# Editing a nanobody against a MarR-type protein

The target was an HTH marR-type domain-containing protein from Methanobacteriaceae.

Target sequence: MPFEDIPTAPFISIIYREHAKYINENVKQEELSFGLHPLLIIIYRNDGISQEQLAEALHLNESTITRNLKKLEDKGLIEKIKDKRKKIIKVTPKGGNIAQKVMNYDAMWDEKIKENLTDEEYDNFLKILRKISEDLI

Starting nanobody, numbered sequentially along the chain: QVQLVESGGGLVQPGGRLRLSCAASGFTFRLFGMQWYRQSPGTERELVAAIYPKNDSIDYGDSVKGRFTISRDNAKTTVYLEMNSLKPEDTATYYCSAFDGNRLYWGRGTQVTVSS

This is the structural model for those sequences.
């Protein structure tokens, strides 16, 4: 068996790149780098989230969030609104259309990776991924 | 609980027209995205058209833009696909799909065959 003794990192890298390729090919939004899709989706799912809440939810520093929000705002995908003492973030109609499209293709990606797995294998895979991810953040 | 029943498929000549319907039940229709996908033997399932719940925005696959039109009737809980200028490469099983934001639900499909 080729690659029998290869550790986890190369396989994780393959899965990451293939998912990124799949989303990019199907959404075809060249104005938005792949790394910005998760940020847009969180804003879409939590309309009116504050910048502070977003930084906390993503475990990212505020300068990184500020820079990425500016990229989304410059592309017309979100807007920042002052609500008295704080800034809230809302998705624009253009941003909402892209967010819904990405979410749909994420669901299709899950259908694709389940194609050659039993339900039990897929459930275990997801459980292990969640456990590892939670321990690393 | 989610039920999606496609109808309106059949055999049609190149350049012809068909109208597909998908009757939906078991969920709050207007809150779901409604979509049409298609699949030919030996290929991956591909998006044909989508109508999303927020703003009723519409998306089409590149190969069907300008020829196909998706619409929904919330009162009848039905989504439609008007297919015009049909080509042999449109031959496929067409699937209705509903999307709740996390999960896709599928109908059983209806066959469309375009041949001379």
């Amino acid at each position: 068996m080729p690659f029998e003794d290869i550790p986890t990192a190369p396989f994780i890298s393959i899965i990451y790149r293939e998912h990124a390729k799949y989303i990019n090919e199907n959404v075809k939004q060249e104005e938005l780098s792949f790394g910005l899709h998760p940020l847009l989706i969180i804003i879409y799912r939590n309309d009116g989230i504050s910048q502070e809440q977003l930084a906390e939810a993503l475990h990212l520093n505020e300068s990184t969030i500020t820079r990425n929000l500016k990229k989304l705002e410059d592309k017309g995908l979100i807007e920042k609104i002052k609500d008295k003492r704080k800034k809230i973030i809302k998705v624009t109609p253009k941003g909402g259309n892209i967010a819904q499209k990405v979410m749909n293709y994420d669901a299709m990606w899950d259908e694709k990776i389940k194609e050659n797995l039993t339900d039990e294998e897929y459930d275990n895979f997801l459980k292990i991924l969640r456990k590892i991810s939670e321990d690393l953040i | 609980q989610v039920q999606l029943v496609e109808s309106g498929g059949g055999l049609v000549q190149p350049g012809g027209r068909l109208r597909l319907s998908c009757a939906a039940s078991g969920f709050t229709f207007r809150l779901f995205g409604m979509q049409w996908y298609r699949q030919s033997p030996g290929t991956e399932r591909e998006l044909v058209a989508a109508i999303y719940p927020k703003n009723d925005s519409i998306d089409y696959g590149d190969s069907v833009k300008g020829r196909f039109t998706i619409s929904r009737d919330n009162a009848k809980t039905t989504v439609y696909l008007e297919m015009n200028s049909l080509k042999p490469e449109d031959t496929a099983t067409y699937y209705c799909s509903a999307f709740d934001g996390n999960r896709l639900y599928w109908g059983r499909g209806t066959q469309v065959t375009v041949s001379s």

All structures and effects on binding were computed, not measured in a laboratory.

## 1. D59T/L104M

D59T/L104M was predicted to be unfavorable relative to the starting design, which remained the reference. In the binder's CDR2, D59 had formed a salt bridge with target K101, while L104 in CDR3 had rested against target A107 and M108. Threonine cannot supply that charge, but the candidate could not be placed reliably on the target, leaving the cause open.

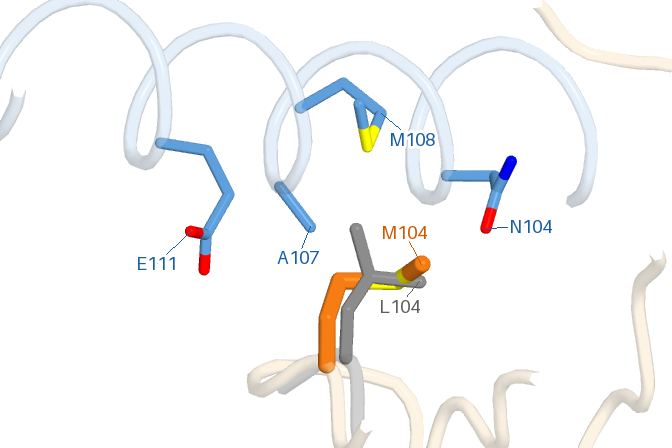
L104M near target N104, A107, M108 and E111, with the old side chain gray, the new one orange and target residues blue. Each close-up shows one of several predicted models, with close polar atoms joined by dashes; the discussion ignores those that don't recur across predictions.

## 2. D59E/G101A

The modelled complex with D59E/G101A was weaker than the reference. The backbone of binder G101, in CDR3, had hydrogen-bonded to target R45. Glutamate preserved the charge at 59, so lost glycine flexibility was a plausible cause, though no dependable structure emerged to check it.

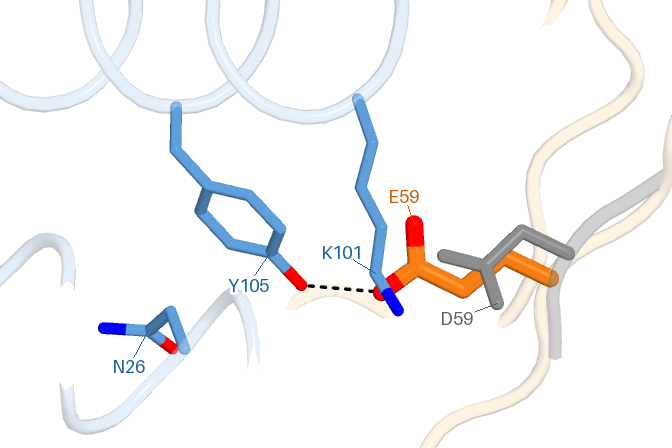
D59E with target N26, K101 and Y105.

## 3. N55Y/N102Y

The binder bearing N55Y/N102Y was predicted to engage the target more tightly and became the reference. In CDR2, N55 had only grazed target P93, whereas tyrosine lay against P93 and G96, a helical patch suited to a flat ring. In CDR3, Y102 kept the hydrogen bond to target R45 and added packing against it. Either edit could have contributed.

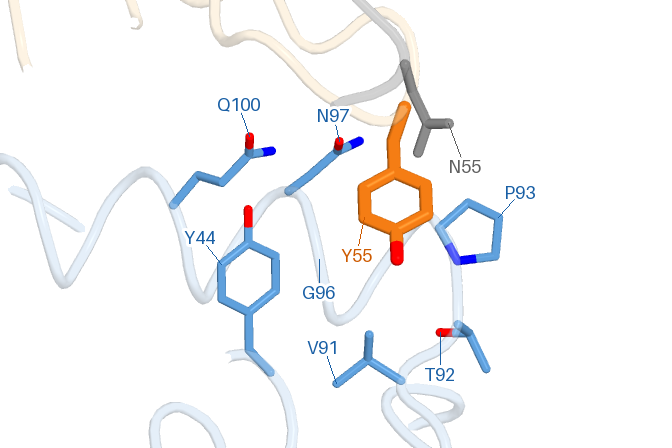
N55Y with target residues including V91, P93, G96 and N97.

## 4. Y55M

Y55M was computed to be strongly unfavorable. Methionine still reached target P93 but lost G96, suggesting that a flexible chain covered this patch less well than a ring.

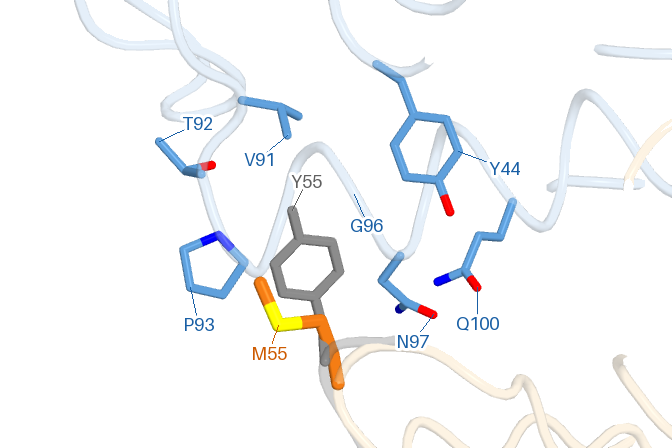
Y55M with target P93, G96 and their neighbors.

## 5. Y52E/Y102R/R103M

The complex with Y52E/Y102R/R103M was predicted to be far weaker than the reference. Binder Y52, in CDR2, had contacted target Q100, K101 and N104; Y102 had held target R45, and R103 had brushed target A107. Lost aromatic packing or repulsion between arginines might have been responsible, but the new binding geometry was uncertain.

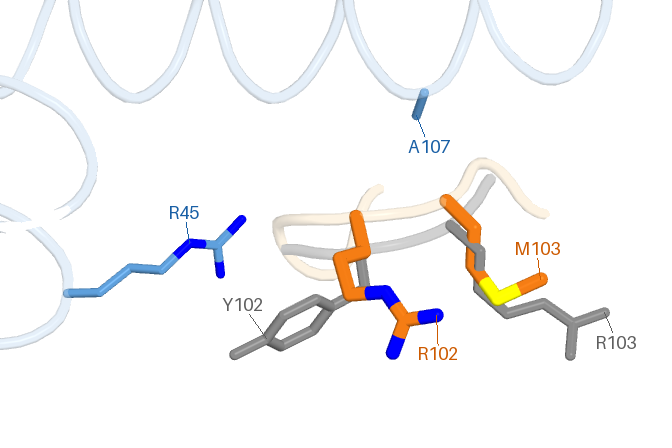
Y102R/R103M overlaid on the earlier design's pose, with target R45 and A107.

## 6. Y55S

The Y55S binder was expected to hold the target far less tightly than the reference. Serine gave up target P93 and G96 and found no stable partner. Binder Y52 also lost target N104, and binder K54 lost both its packing against target Y44 and its backbone hydrogen bond to Q100. The tyrosine may therefore have steadied the surrounding loop.

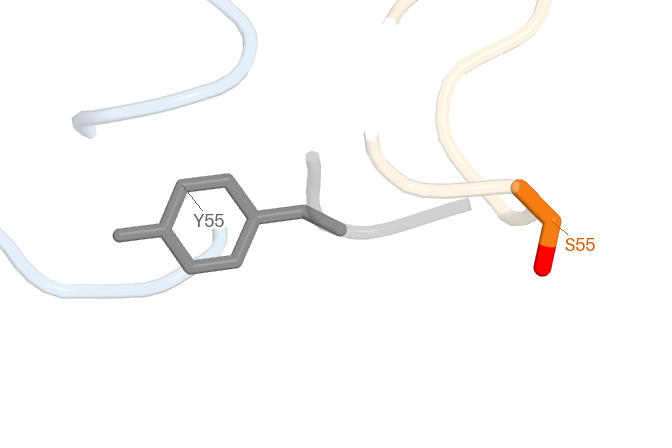
Y55S, with the old binder overlaid on the new pose.

## 7. P53A

P53A had essentially no predicted effect and was not kept. The CDR2 proline had scarcely met target Q100, while alanine made a backbone hydrogen bond to it. Replacing proline frees a backbone NH but also loosens a loop, and these effects may have cancelled.

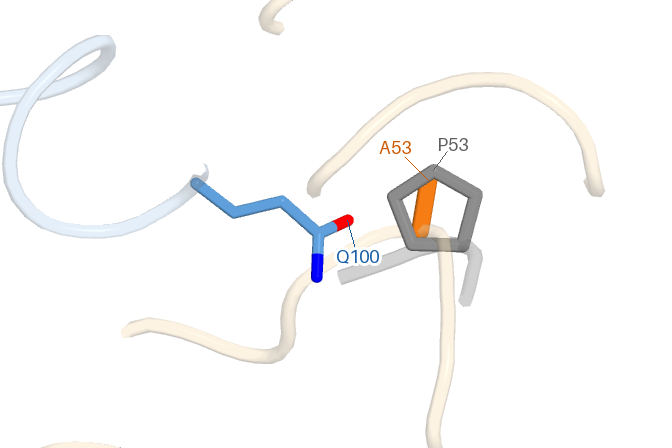
P53A beside target Q100.

## 8. P53S/Y55L

The modelled P53S/Y55L complex was much weaker than the reference. Serine gained a backbone hydrogen bond to target Q100, and leucine retained contact with target P93 and G96. These contacts did not explain the drop.

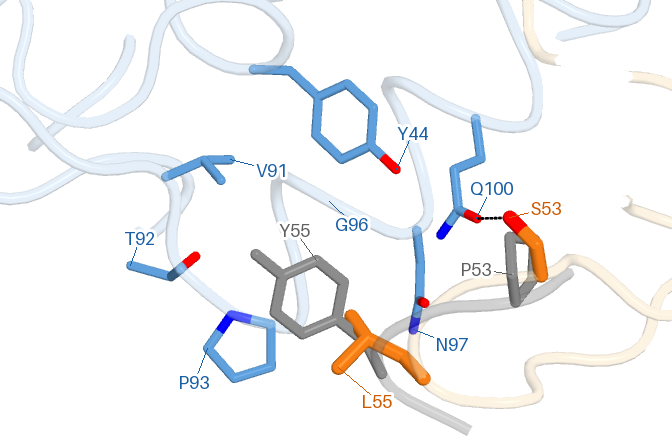
P53S/Y55L with target residues including P93, G96 and Q100.

## 9. G101R/R103P

The binder bearing G101R/R103P was predicted to engage far less tightly. Position 101 exchanged its backbone hydrogen bond to target R45 for a positive charge close to that arginine. Binder Y102 left target R45 for A107, and binder K54 lost target Y44. Position 103 stayed marginal, brushing target E111 instead of A107. Repulsion, a loop constrained by proline, or both could have disturbed CDR3.

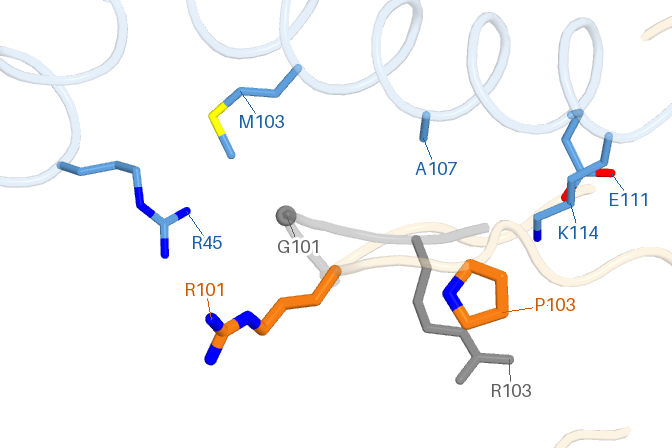
G101R/R103P with target R45, M103, A107, E111 and K114.

## 10. Y52Q/R103N

Y52Q/R103N was strongly unfavorable in the prediction, and no trustworthy arrangement of the complex emerged. Binder Y52 had leaned on target Q100, K101 and N104, whereas R103 had hardly reached target A107. Losing the ring seemed the likelier cause, although it was not tested alone.

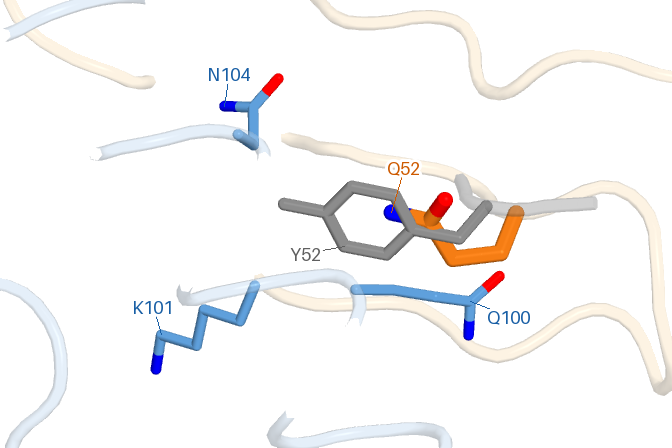
Y52Q overlaid on the earlier design's pose, with target Q100, K101 and N104.

## 11. R30E/Q35N/P53A

The R30E/Q35N/P53A complex was predicted to be tighter, and this candidate became the reference. In CDR1, the shorter N35 turned a glancing contact with target N104 into a hydrogen bond, while binder Y37 lost its own bond to that residue. A53 again bonded to target Q100 through its backbone, and position 30 had no persistent contact before or after. P53A alone had been neutral, which pointed toward the CDR1 edits or the combination.

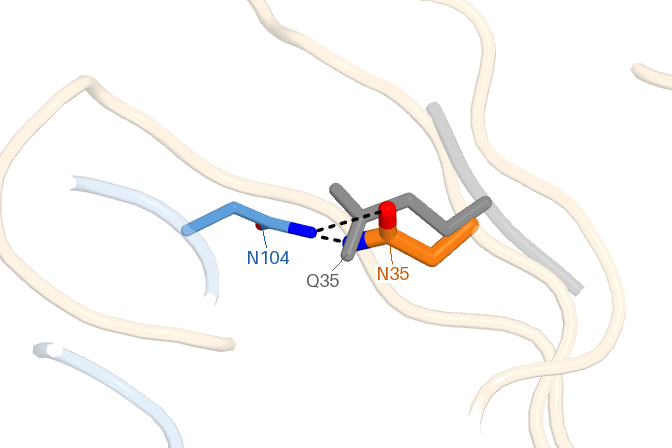
Q35N beside target N104.

## 12. Y102N

The Y102N binder was expected to engage about as tightly as the reference, so Y102 stayed. Asparagine kept the hydrogen bond to target R45 without the packing. That packing thus seemed dispensable, suggesting that N55Y had supplied most of the gain in candidate 3.

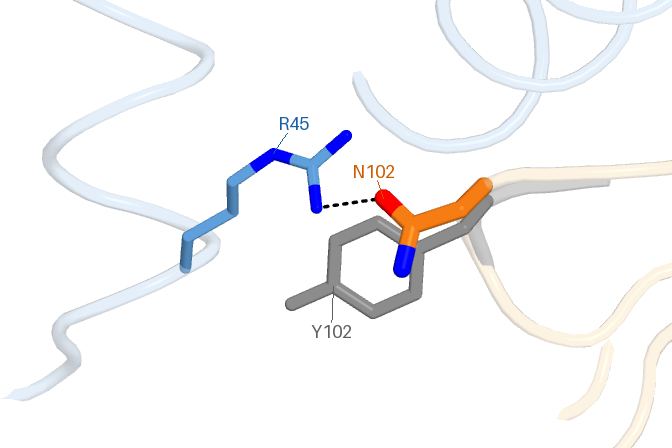
Y102N beside target R45.

## 13. A53L/Y55N

A53L/Y55N was computed to be highly unfavorable. Leucine lost the backbone hydrogen bond to target Q100. Asparagine only skimmed target P93 and N97 where tyrosine had covered P93 and G96, and binder S57 stopped packing against target N97. The result fitted a preference for the ring at 55, though bulk at 53 may also have hurt.

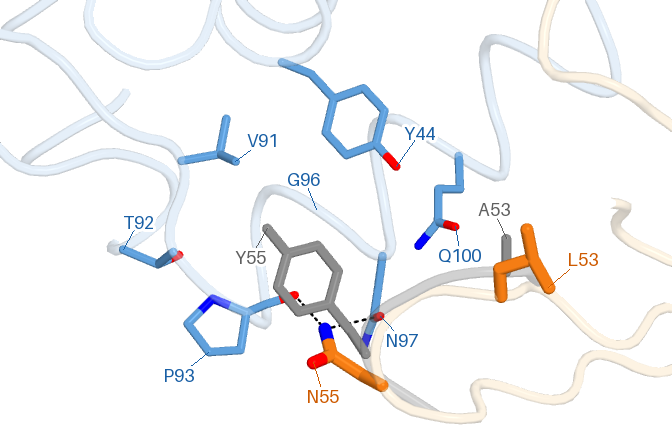
A53L/Y55N with target residues including P93, G96, N97 and Q100.

## 14. D59E

The modelled D59E complex was about as tight as the reference, and the edit was not adopted. Glutamate preserved both the salt bridge and the packing with target K101. This tolerance cast suspicion on G101A in candidate 2, albeit in a different background.

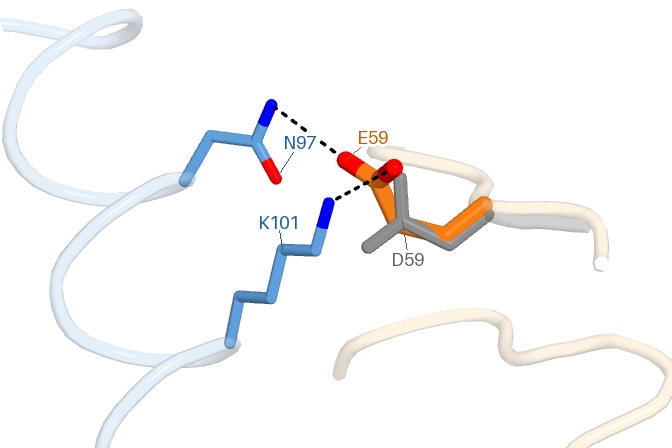
D59E with target N97 and K101.

## 15. S57G

The binder bearing S57G was predicted to engage more tightly and became the reference. The CDR2 serine had packed against and hydrogen-bonded to target N97; glycine bonded to it through the backbone. Binder Y55 gained contact with target V91 and its own backbone hydrogen bond to N97, although binder D62 lost a salt bridge with target K28. Removing the side chain probably let the loop settle closer to the helix.

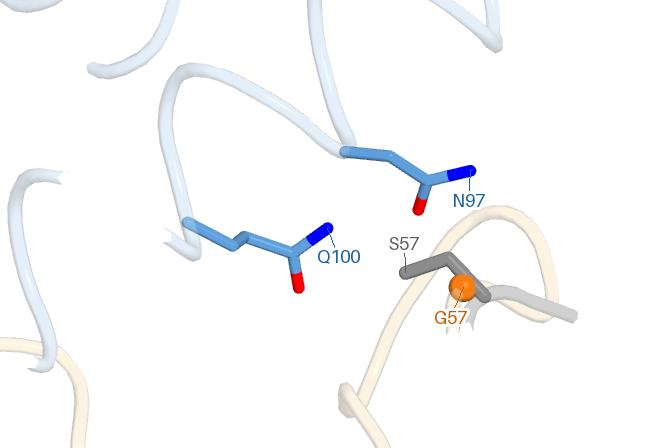
S57G with target N97 and Q100.

## 16. D59E

On the new reference, D59E had no appreciable predicted effect and was left out. Glutamate maintained the packing and salt bridge with target K101 but approached the like-charged target E31, and binder framework residue R45 lost contact with target M108. Neither change appeared to cost much.

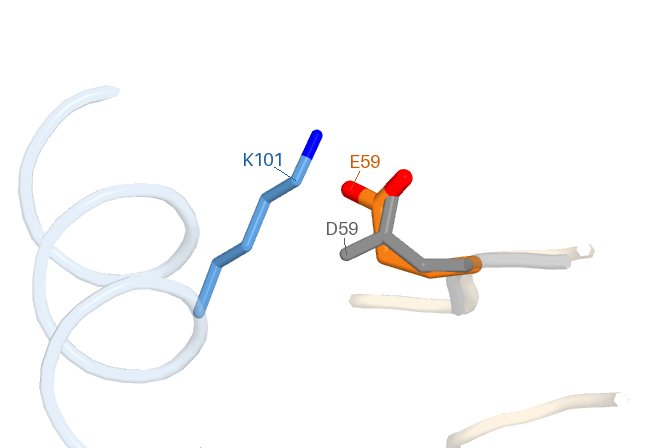
D59E beside target K101.

## The final design and what the predictions favored

The best design was candidate 15, carrying R30E/Q35N/P53A/N55Y/S57G/N102Y. Its interface was modelled with confidence, and it was predicted to bind far better than the starting nanobody.

Final sequence: QVQLVESGGGLVQPGGRLRLSCAASGFTFELFGMNWYRQSPGTERELVAAIYAKYDGIDYGDSVKGRFTISRDNAKTTVYLEMNSLKPEDTATYYCSAFDGYRLYWGRGTQVTVSS

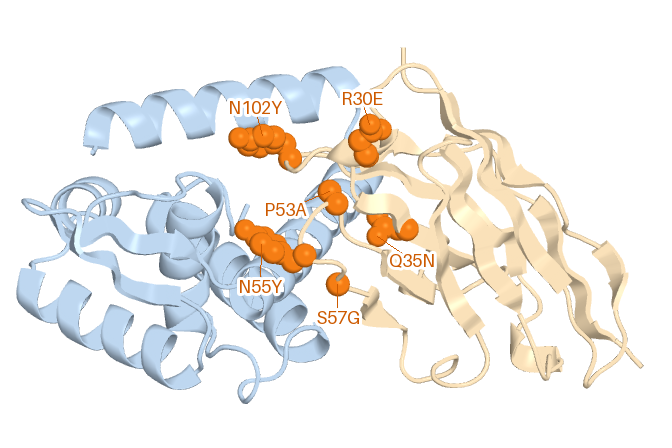
The whole final complex, with the target pale blue, the binder pale orange and side chains that differ from the start as orange spheres.

The predictions favored a CDR2 fitted closely to the target's helical surface. That meant tyrosine at 55 over target V91, P93 and G96, glycine at 57 beside target N97, and either acidic residue at 59 facing target K101. Proline and alanine both served at 53. Binder Y52 lay along target Q100, K101 and N104, and binder K54 reached target Y44 and Q100.

Elsewhere, the favored design offered target N104 a short amide at 35. It met target R45 with glycine at 101 and a neutral hydrogen-bonding residue, tyrosine or asparagine, at 102. Hydrophobic binder residues Y37, L47, F99, L104 and W106 covered the target helix around M103, Y105, A107 and M108, and binder E44 paired with target K112, though none of these was edited alone.

The predictions argued most clearly against replacing Y55. With less certainty, because the edits came in groups, they also disfavored removing the ring at 52, the charge at 59 or the glycine at 101, adding bulk at 53, and placing positive charge beside target R45.